Designing a minibinder against an AraC effector-binding domain

A phenylalanine sits beside a proline in one loop of the target, offering a nonpolar patch near a second loop rich in polar and charged side chains. The target is an AraC effector-binding domain-containing protein from Paenibacillus dendritiformis, and the binder is a 91-residue helical miniprotein. All structures and binding changes described here are computed, not measured.

Target sequence: MEGSIVTKGEFKIVGMGWTGPFSAAPAIPSLWQEFAERVNEIEYRIHPFQFVAASHDRPTDFTYYIGVEVSDWGQLPDGMIGLTIPTQRYARFTCTGPMAQVSDFYVRCFDWIRQEGYEKNNAVLGLESYDQRYHPAIDDPDRETNEFEIYIPLQS

Starting binder: GSSFPLSALDLAILLSDIRERIHEVTGDPEDEEEFAEIGRMLAEAYEDPDLLEDVRRAFEDFISGFDEDDREFFRERFERILEVLEEFRRR

Structure prediction before any mutation:
Amino acid sequence: MEGSIVTKGEFKIVGMGWTGPFSAAPAIPSLWQEFAERVNEIEYRIHPFQFVAASHDRPTDFTYYIGVEVSDWGQLPDGMIGLTIPTQRYARFTCTGPMAQVSDFYVRCFDWIRQEGYEKNNAVLGLESYDQRYHPAIDDPDRETNEFEIYIPLQS
Amino acid sequence: GSSFPLSALDLAILLSDIRERIHEVTGDPEDEEEFAEIGRMLAEAYEDPDLLEDVRRAFEDFISGFDEDDREFFRERFERILEVLEEFRRR
């Protein structure tokens, strides 16, 4: 696994958020399904293929957002929120294969960061970027051709 | 097949419908990889509309090996995908 260092400028998303203990993570697929059914309610979506997941892990729980990039929040649909993701430096990784490998992808991403002398910024949201290659609620998770990006935020 | 009209389907569903039918009809990883390449070409053509004719040609060449019912299924969804992309460009 090899990463690249990128800075993503500030951007806006409209989407759905969820907070819960790690044991409740099996609720995340239902959140993706609900969001997939309602994404067309979002007025100013600018990347027709892309979905963004954003997460923040804490010792006992985590927050998970699913959304799409927008040029403006507009009128938020019921049950959706607007977020601004700040300018941030990330290690970016392209991950290819079945979704059963996602935990292994993350282990390899963290190993690369450590080996290259970087440090993860635990105070900032990590990102996953999905597009025409794979949608978490819609596409078969077992395909060898599934592909997405992981963005791990870095300390300055 | 979706039970909703094509005009109500999101891009991700349209793409997935095509992938699923390819898998059901052929089960051939080589066909699945070929459509994945067409998907990458679609994403490029969204950014550069001059590439649209190349994508259409690649798509028609790909589906030419399927029977008439499958080809119609694929074309309906592909044309709807192109319509949605054009709607985004106008934003």

Each design applies edits to the baseline, the best binder so far, and is compared with it.

1. Problem: How is binding affected by Y46H, in the binder's second helix? Solution: It isn't, really, according to the prediction. Binder Tyr46 rests against target Pro48, and histidine does the same. Either flat ring seems able to cover the proline, and the baseline keeps its tyrosine.

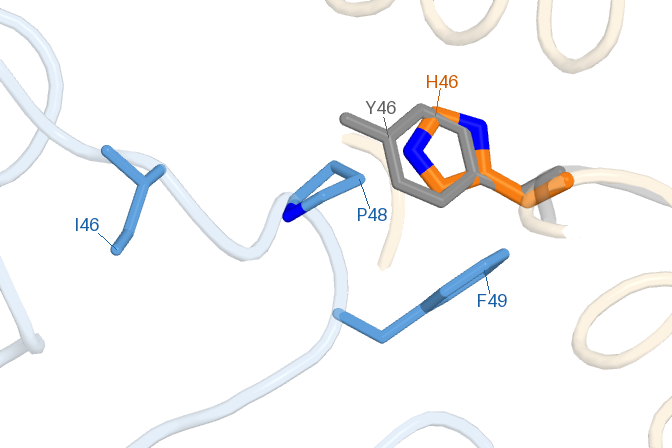
Y46H near target Ile46, Pro48 and Phe49, with the old side chain gray, the new one orange and target residues blue. Here and below, any dashes link polar atoms that lie close in one sampled model; only those that persist from model to model count as bonds in the text.

2. Problem: Following R19P, in the first helix, how does the binder compare with the baseline? Solution: It is predicted to bind far worse. Binder Arg19 forms a salt bridge with target Asp139, hydrogen-bonds to the backbone of target Gln132 and lies against target Arg143 despite their like charges. With proline, no reliable bound arrangement emerges. Proline cannot supply those polar contacts and probably disrupts the helix too.

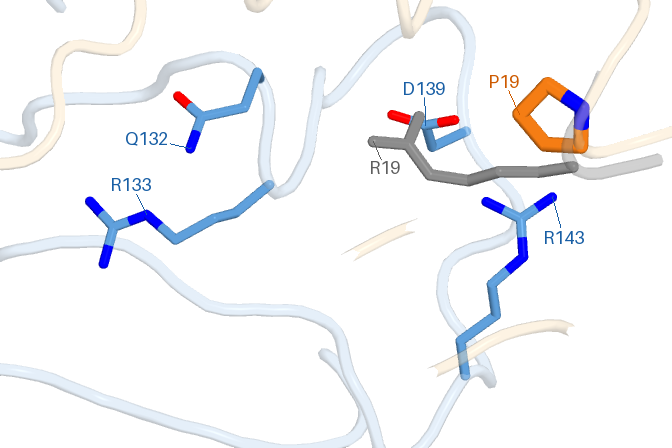
R19P laid onto the earlier pose, with target Gln132, Arg133, Asp139 and Arg143.

3. Problem: Would I13W, R19W, R40H and L85I together tighten or loosen the grip on the target? Solution: Loosen it greatly, by prediction. The binder shifts, and its Trp19 keeps the contact with target Arg143 but loses arginine's salt bridge and hydrogen bond. Binder Ile85 reaches target Phe49 but, unlike leucine, misses Pro48, while positions 13 and 40 keep their partners. The lost polar contacts are a plausible cause, though no edit is isolated.

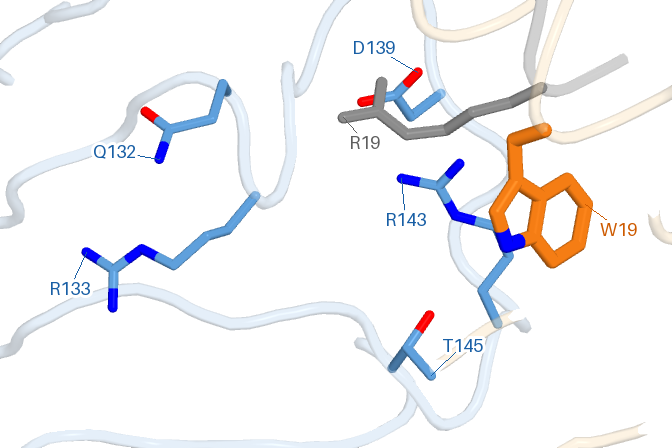
R19W with target Gln132, Arg133, Asp139, Arg143 and Thr145.

4. Problem: After D10M, E20P and L42F, does the binder hold the target more or less avidly? Solution: Far less avidly, the calculation suggests, and its placement becomes uncertain. Methionine cannot replace the salt bridge from binder Asp10 to target Arg45. Binder Glu20 and Leu42 only graze the target, but a proline at 20 could distort the first helix right beside Arg19. Any of these edits may contribute.

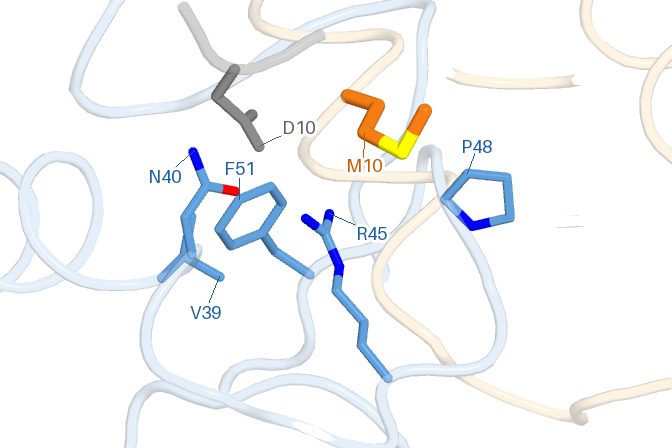
D10M laid onto the earlier pose, with target Val39, Asn40, Arg45 and Pro48.

5. Problem: True or false: D10I, L15H, E20K and F88Y would boost affinity. Solution: False; predicted affinity falls sharply, and no trustworthy complex is found. In the baseline, binder Leu15 nestles against target Phe49 and Gln132, and binder Phe88 covers target Arg45, Ile46 and Pro48. The edits make both side chains more polar, remove the acid at 10 and put a positive charge near target Arg143. Their separate costs are unknown.

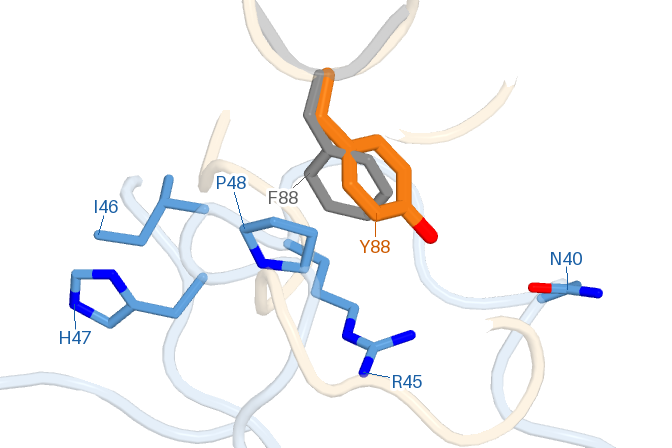
F88Y laid onto the earlier pose, with target Arg45, Ile46 and Pro48.

6. Problem: How is binding affected by F4E, in the binder's opening loop? Solution: Positively, in the prediction. Neither side chain makes a lasting contact with the target, so the effect appears indirect. Binder Leu9 gains contact with target Ala36, and binder Ala12 with target Ile138, while binder Asp10 and Arg91 lose their bonds to target Arg45. Glutamate may suit this position's surroundings better than an oily ring, but the contacts do not establish why. F4E joins the baseline.

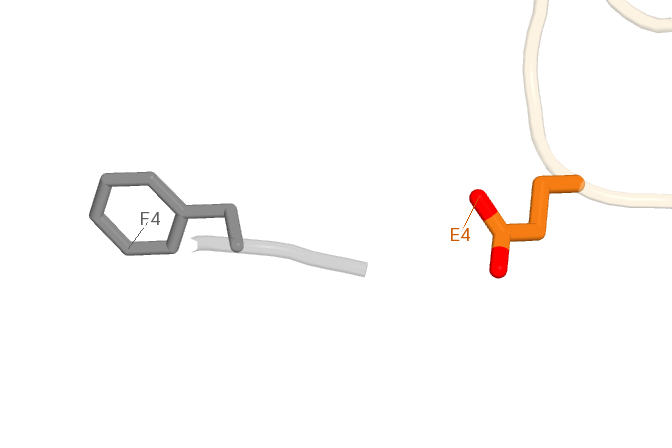
F4E with the old binder laid onto the new pose and no target residue close enough to draw.

7. Problem: Following L6E, E32D, A43M and L85Q, how does the binder compare with the baseline? Solution: Its computed binding is much worse. Binder Met43 reaches target Asp131 and Gln132, and new polar contacts appear elsewhere, while positions 6 and 32 have little contact to lose. However, binder Gln85 misses target Pro48, and binder Leu42 leaves target Phe49. Poorer nonpolar cover of that patch may outweigh the gains.

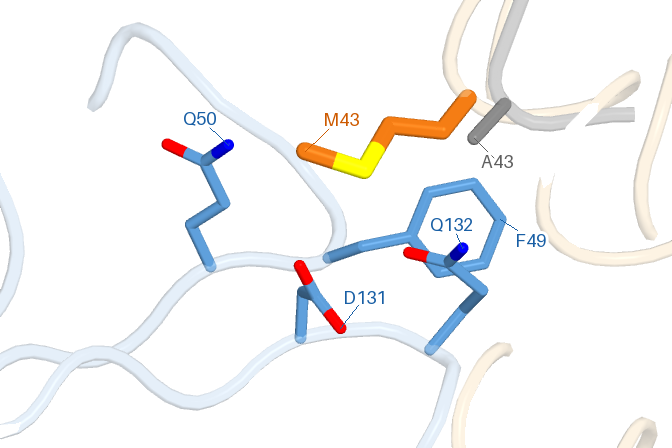
A43M with target Phe49, Gln50, Asp131 and Gln132.

8. Problem: Would G1M, at the tip of the binder's opening loop, tighten or loosen the grip? Solution: Likely neither, as modelled. Methionine, like the glycine it replaces, finds no stable partner on the target, so its added nonpolar surface apparently goes unused. The baseline stays.

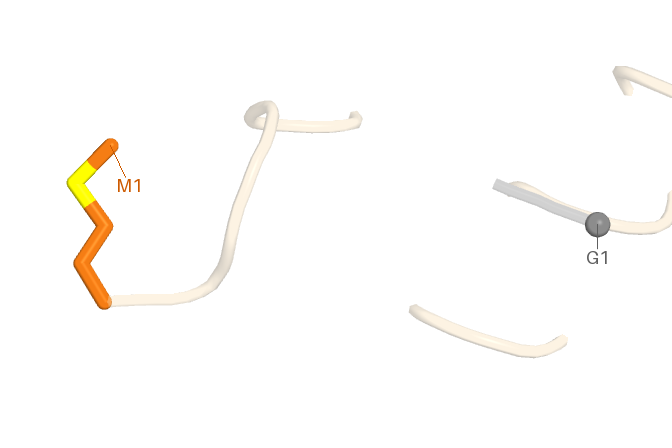
G1M with the old binder laid onto the new pose and no target residue within drawing range.

9. Problem: After R19Q, does the binder hold the target more or less avidly? Solution: Far less avidly, the prediction says. Shorter and uncharged, glutamine keeps none of arginine's contacts with target Gln132, Asp139 and Arg143. The binder shifts, regaining the salt bridge from its Asp10 to target Arg45 but pulling its Leu15 off target Phe49. Since glutamine is comfortable in a helix, this lone edit suggests that arginine's reach and charge themselves matter.

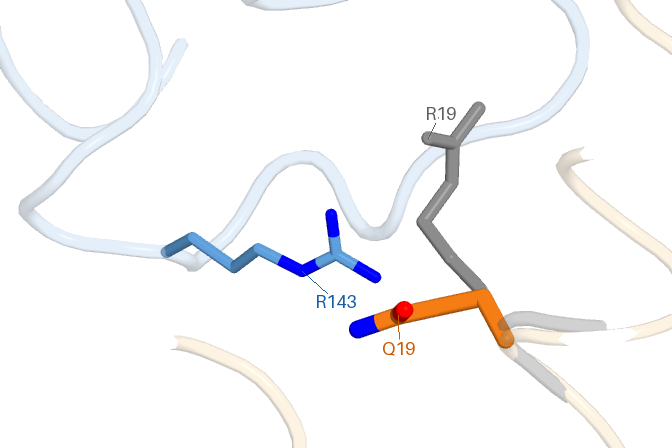
R19Q near target Arg143, with the old binder laid onto the new pose.

10. Problem: True or false: A12V, in the first helix, would boost affinity. Solution: False; predicted affinity drops steeply. Binder Ala12 fits against target His135 and Ile138, and valine touches the same residues, so the contacts alone do not explain the drop. Valine's branched side chain may crowd a snug space, and it also favors helices less than alanine does.

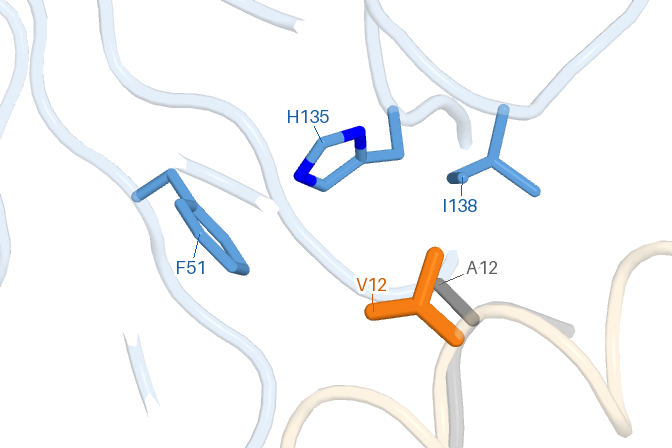
A12V with target Phe51, His135 and Ile138.

11. Problem: How is binding affected by L15M, S16M and L85A? Solution: Very negatively, by calculation. Binder Ser16 hydrogen-bonds to target Asp139, whereas methionine leans on target Ile138 instead. Binder Met15 keeps target Gln132 but loses Phe49, and binder Ala85 falls short of both Pro48 and Phe49. The second helix gains contacts, but these apparently cannot offset the combined loss of a hydrogen bond and nonpolar packing.

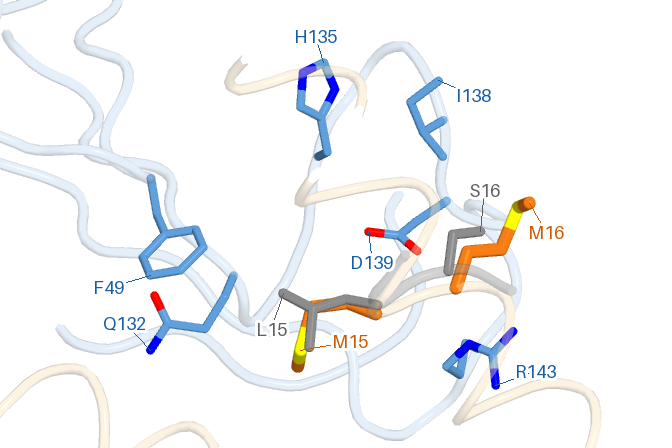
S16M and L15M with target Phe49, Gln132, Ile138 and Asp139.

12. Problem: Following L15V, R19Y and G39Y, how does the binder compare with the baseline? Solution: It is expected to bind worse. The binder shifts, and its Val15 moves from target Phe49 and Gln132 to Ile138, leaving binder Tyr39 to cover the vacated pair. Binder Tyr19 hydrogen-bonds to target Asp139 but cannot form a salt bridge, and binder Ser16 loses its bond to that acid. The tyrosines may be partial substitutes for what is lost.

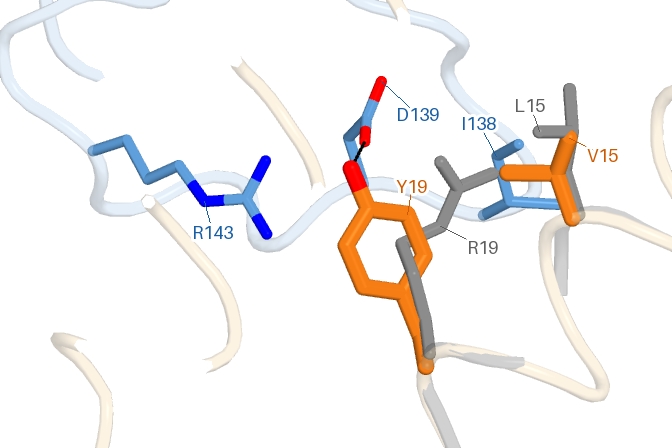
R19Y and L15V with target Ile138, Asp139 and Arg143, the old binder laid onto the new pose.

13. Problem: Would L6E, D28N and A36F tighten or loosen the grip? Solution: Tighten it, the model predicts. Binder Ala36, in the second helix, has no lasting contact, but phenylalanine lies against target Arg133 and Thr145 while its backbone hydrogen-bonds to target Gln132. Binder Arg19 trades its contacts with target Gln132 and Arg143 for hydrogen bonds to Thr145, Asn146 and the Arg133 backbone. The loop edits at 6 and 28 make little or no contact, so the ring filling vacant space is the likeliest explanation, though it is not tested alone. All three edits enter the baseline.

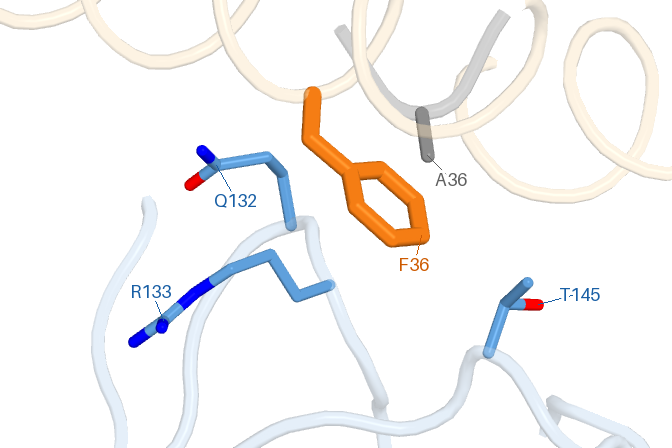
A36F with target Gln132, Arg133 and Thr145.

14. Problem: After L9I, L11M, G39S and E47D, does the binder hold the target more or less avidly? Solution: Much less avidly, it seems from the prediction. Binder Leu9 touches target Ala36, Glu37 and Ile138, and isoleucine loses them all. Binder Met11 retains target Pro48 and Phe49, Ser39 meets target Gln132, and Asp47 stays clear. Binder Ser16 and Arg19 also lose hydrogen bonds, suggesting that these modest substitutions together unseat the first helix.

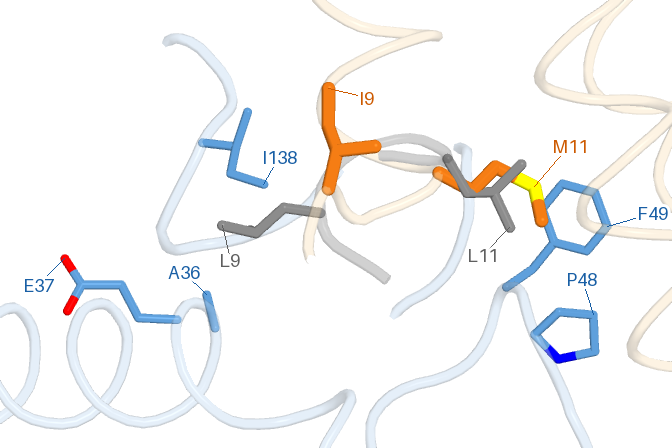
L11M and L9I with target Ala36, Glu37, Pro48, Phe49 and Ile138.

15. Problem: True or false: E33R, L42A, R80E and F88L would boost affinity. Solution: True, predicted affinity goes up. Binder Leu88 gives up phenylalanine's contacts with target Arg45 and Pro48, and binder Leu11 also leaves Pro48. Yet binder Ala42 still touches target Phe49, and binder Ile81 now joins it. Binder Arg33 only brushes target Thr145, and Glu80 has no partner on the target. Smaller side chains may let the helices settle around the target's phenylalanine, but the contacts give no clear cause. All four edits are carried forward.

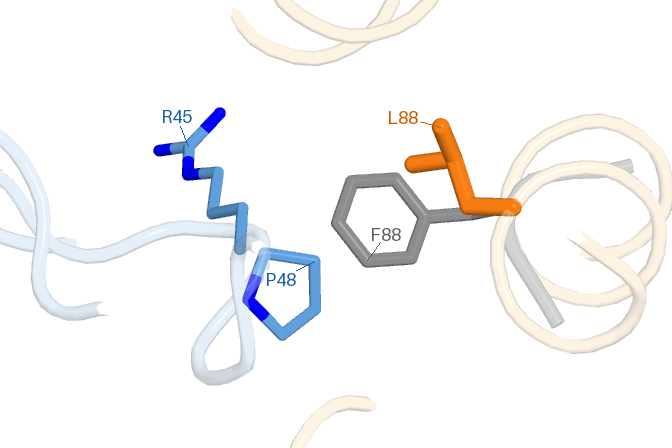
F88L with target Arg45 and Pro48.

16. Problem: How is binding affected by L15Y, G39N and A43I? Solution: Negatively, as computed. Binder Tyr15 keeps target Gln132 but loses Phe49, which binder Asn39 and Ile43 both touch. Binder Phe36 gains packing against target Gln132 but loses its backbone hydrogen bond there and its contact with target Thr145. The salt bridge from binder Glu32 to target Arg143 also breaks. The added bulk may displace the second helix, and the baseline stays.

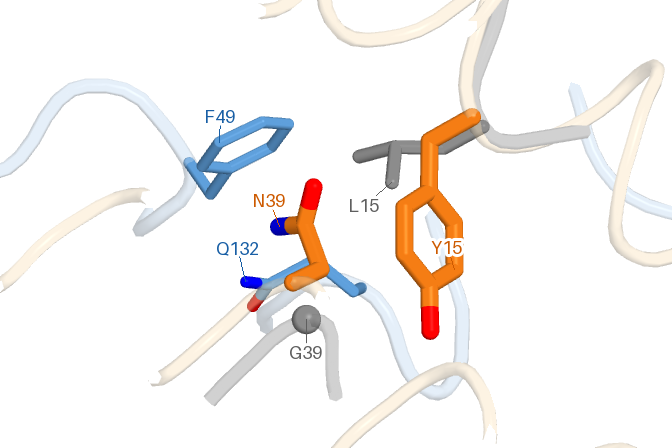
L15Y and G39N with target Phe49 and Gln132.

The best binder overall is design 15, which carries F4E, L6E, D28N, E33R, A36F, L42A, R80E and F88L. It is predicted to bind far better than the starting design, with a confidently modelled interface.

Final binder: GSSEPESALDLAILLSDIRERIHEVTGNPEDEREFFEIGRMAAEAYEDPDLLEDVRRAFEDFISGFDEDDREFFRERFEEILEVLEELRRR

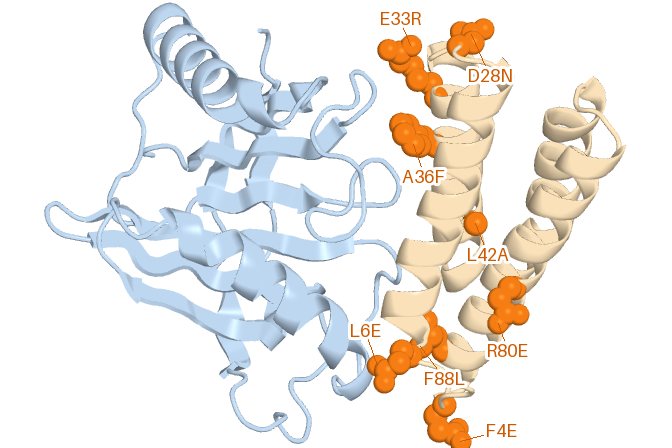
The whole final complex, with the target pale blue, the binder pale orange and side chains that differ from the start as orange spheres.

On the nonpolar side of this target, the predictions favor close packing around Pro48 and Phe49. Binder Leu11, Leu15, Ala42, Ala43, Ile81 and Leu85 surround the phenylalanine, while Leu85 and a ring at 46, tyrosine or histidine, cover the proline. Binder Leu9, Ile13 and a small Ala12 seat the first helix against target Ala36, Glu37, His135 and Ile138.

On the polar side, they favor a long, positive Arg19 and a hydrogen-bonding Ser16 on the binder, both facing target Asp139. Binder Glu20 and Glu32 supply acids for target Arg143, and binder Phe36 lays an aromatic ring against target Arg133 and Thr145.

The clearest things to avoid, by these predictions, are replacing binder Arg19 and putting valine at 12. Proline in the first helix and replacements for binder Leu9, Leu15, Ser16 or Leu85 also look unfavorable, though that evidence comes mostly from combined edits.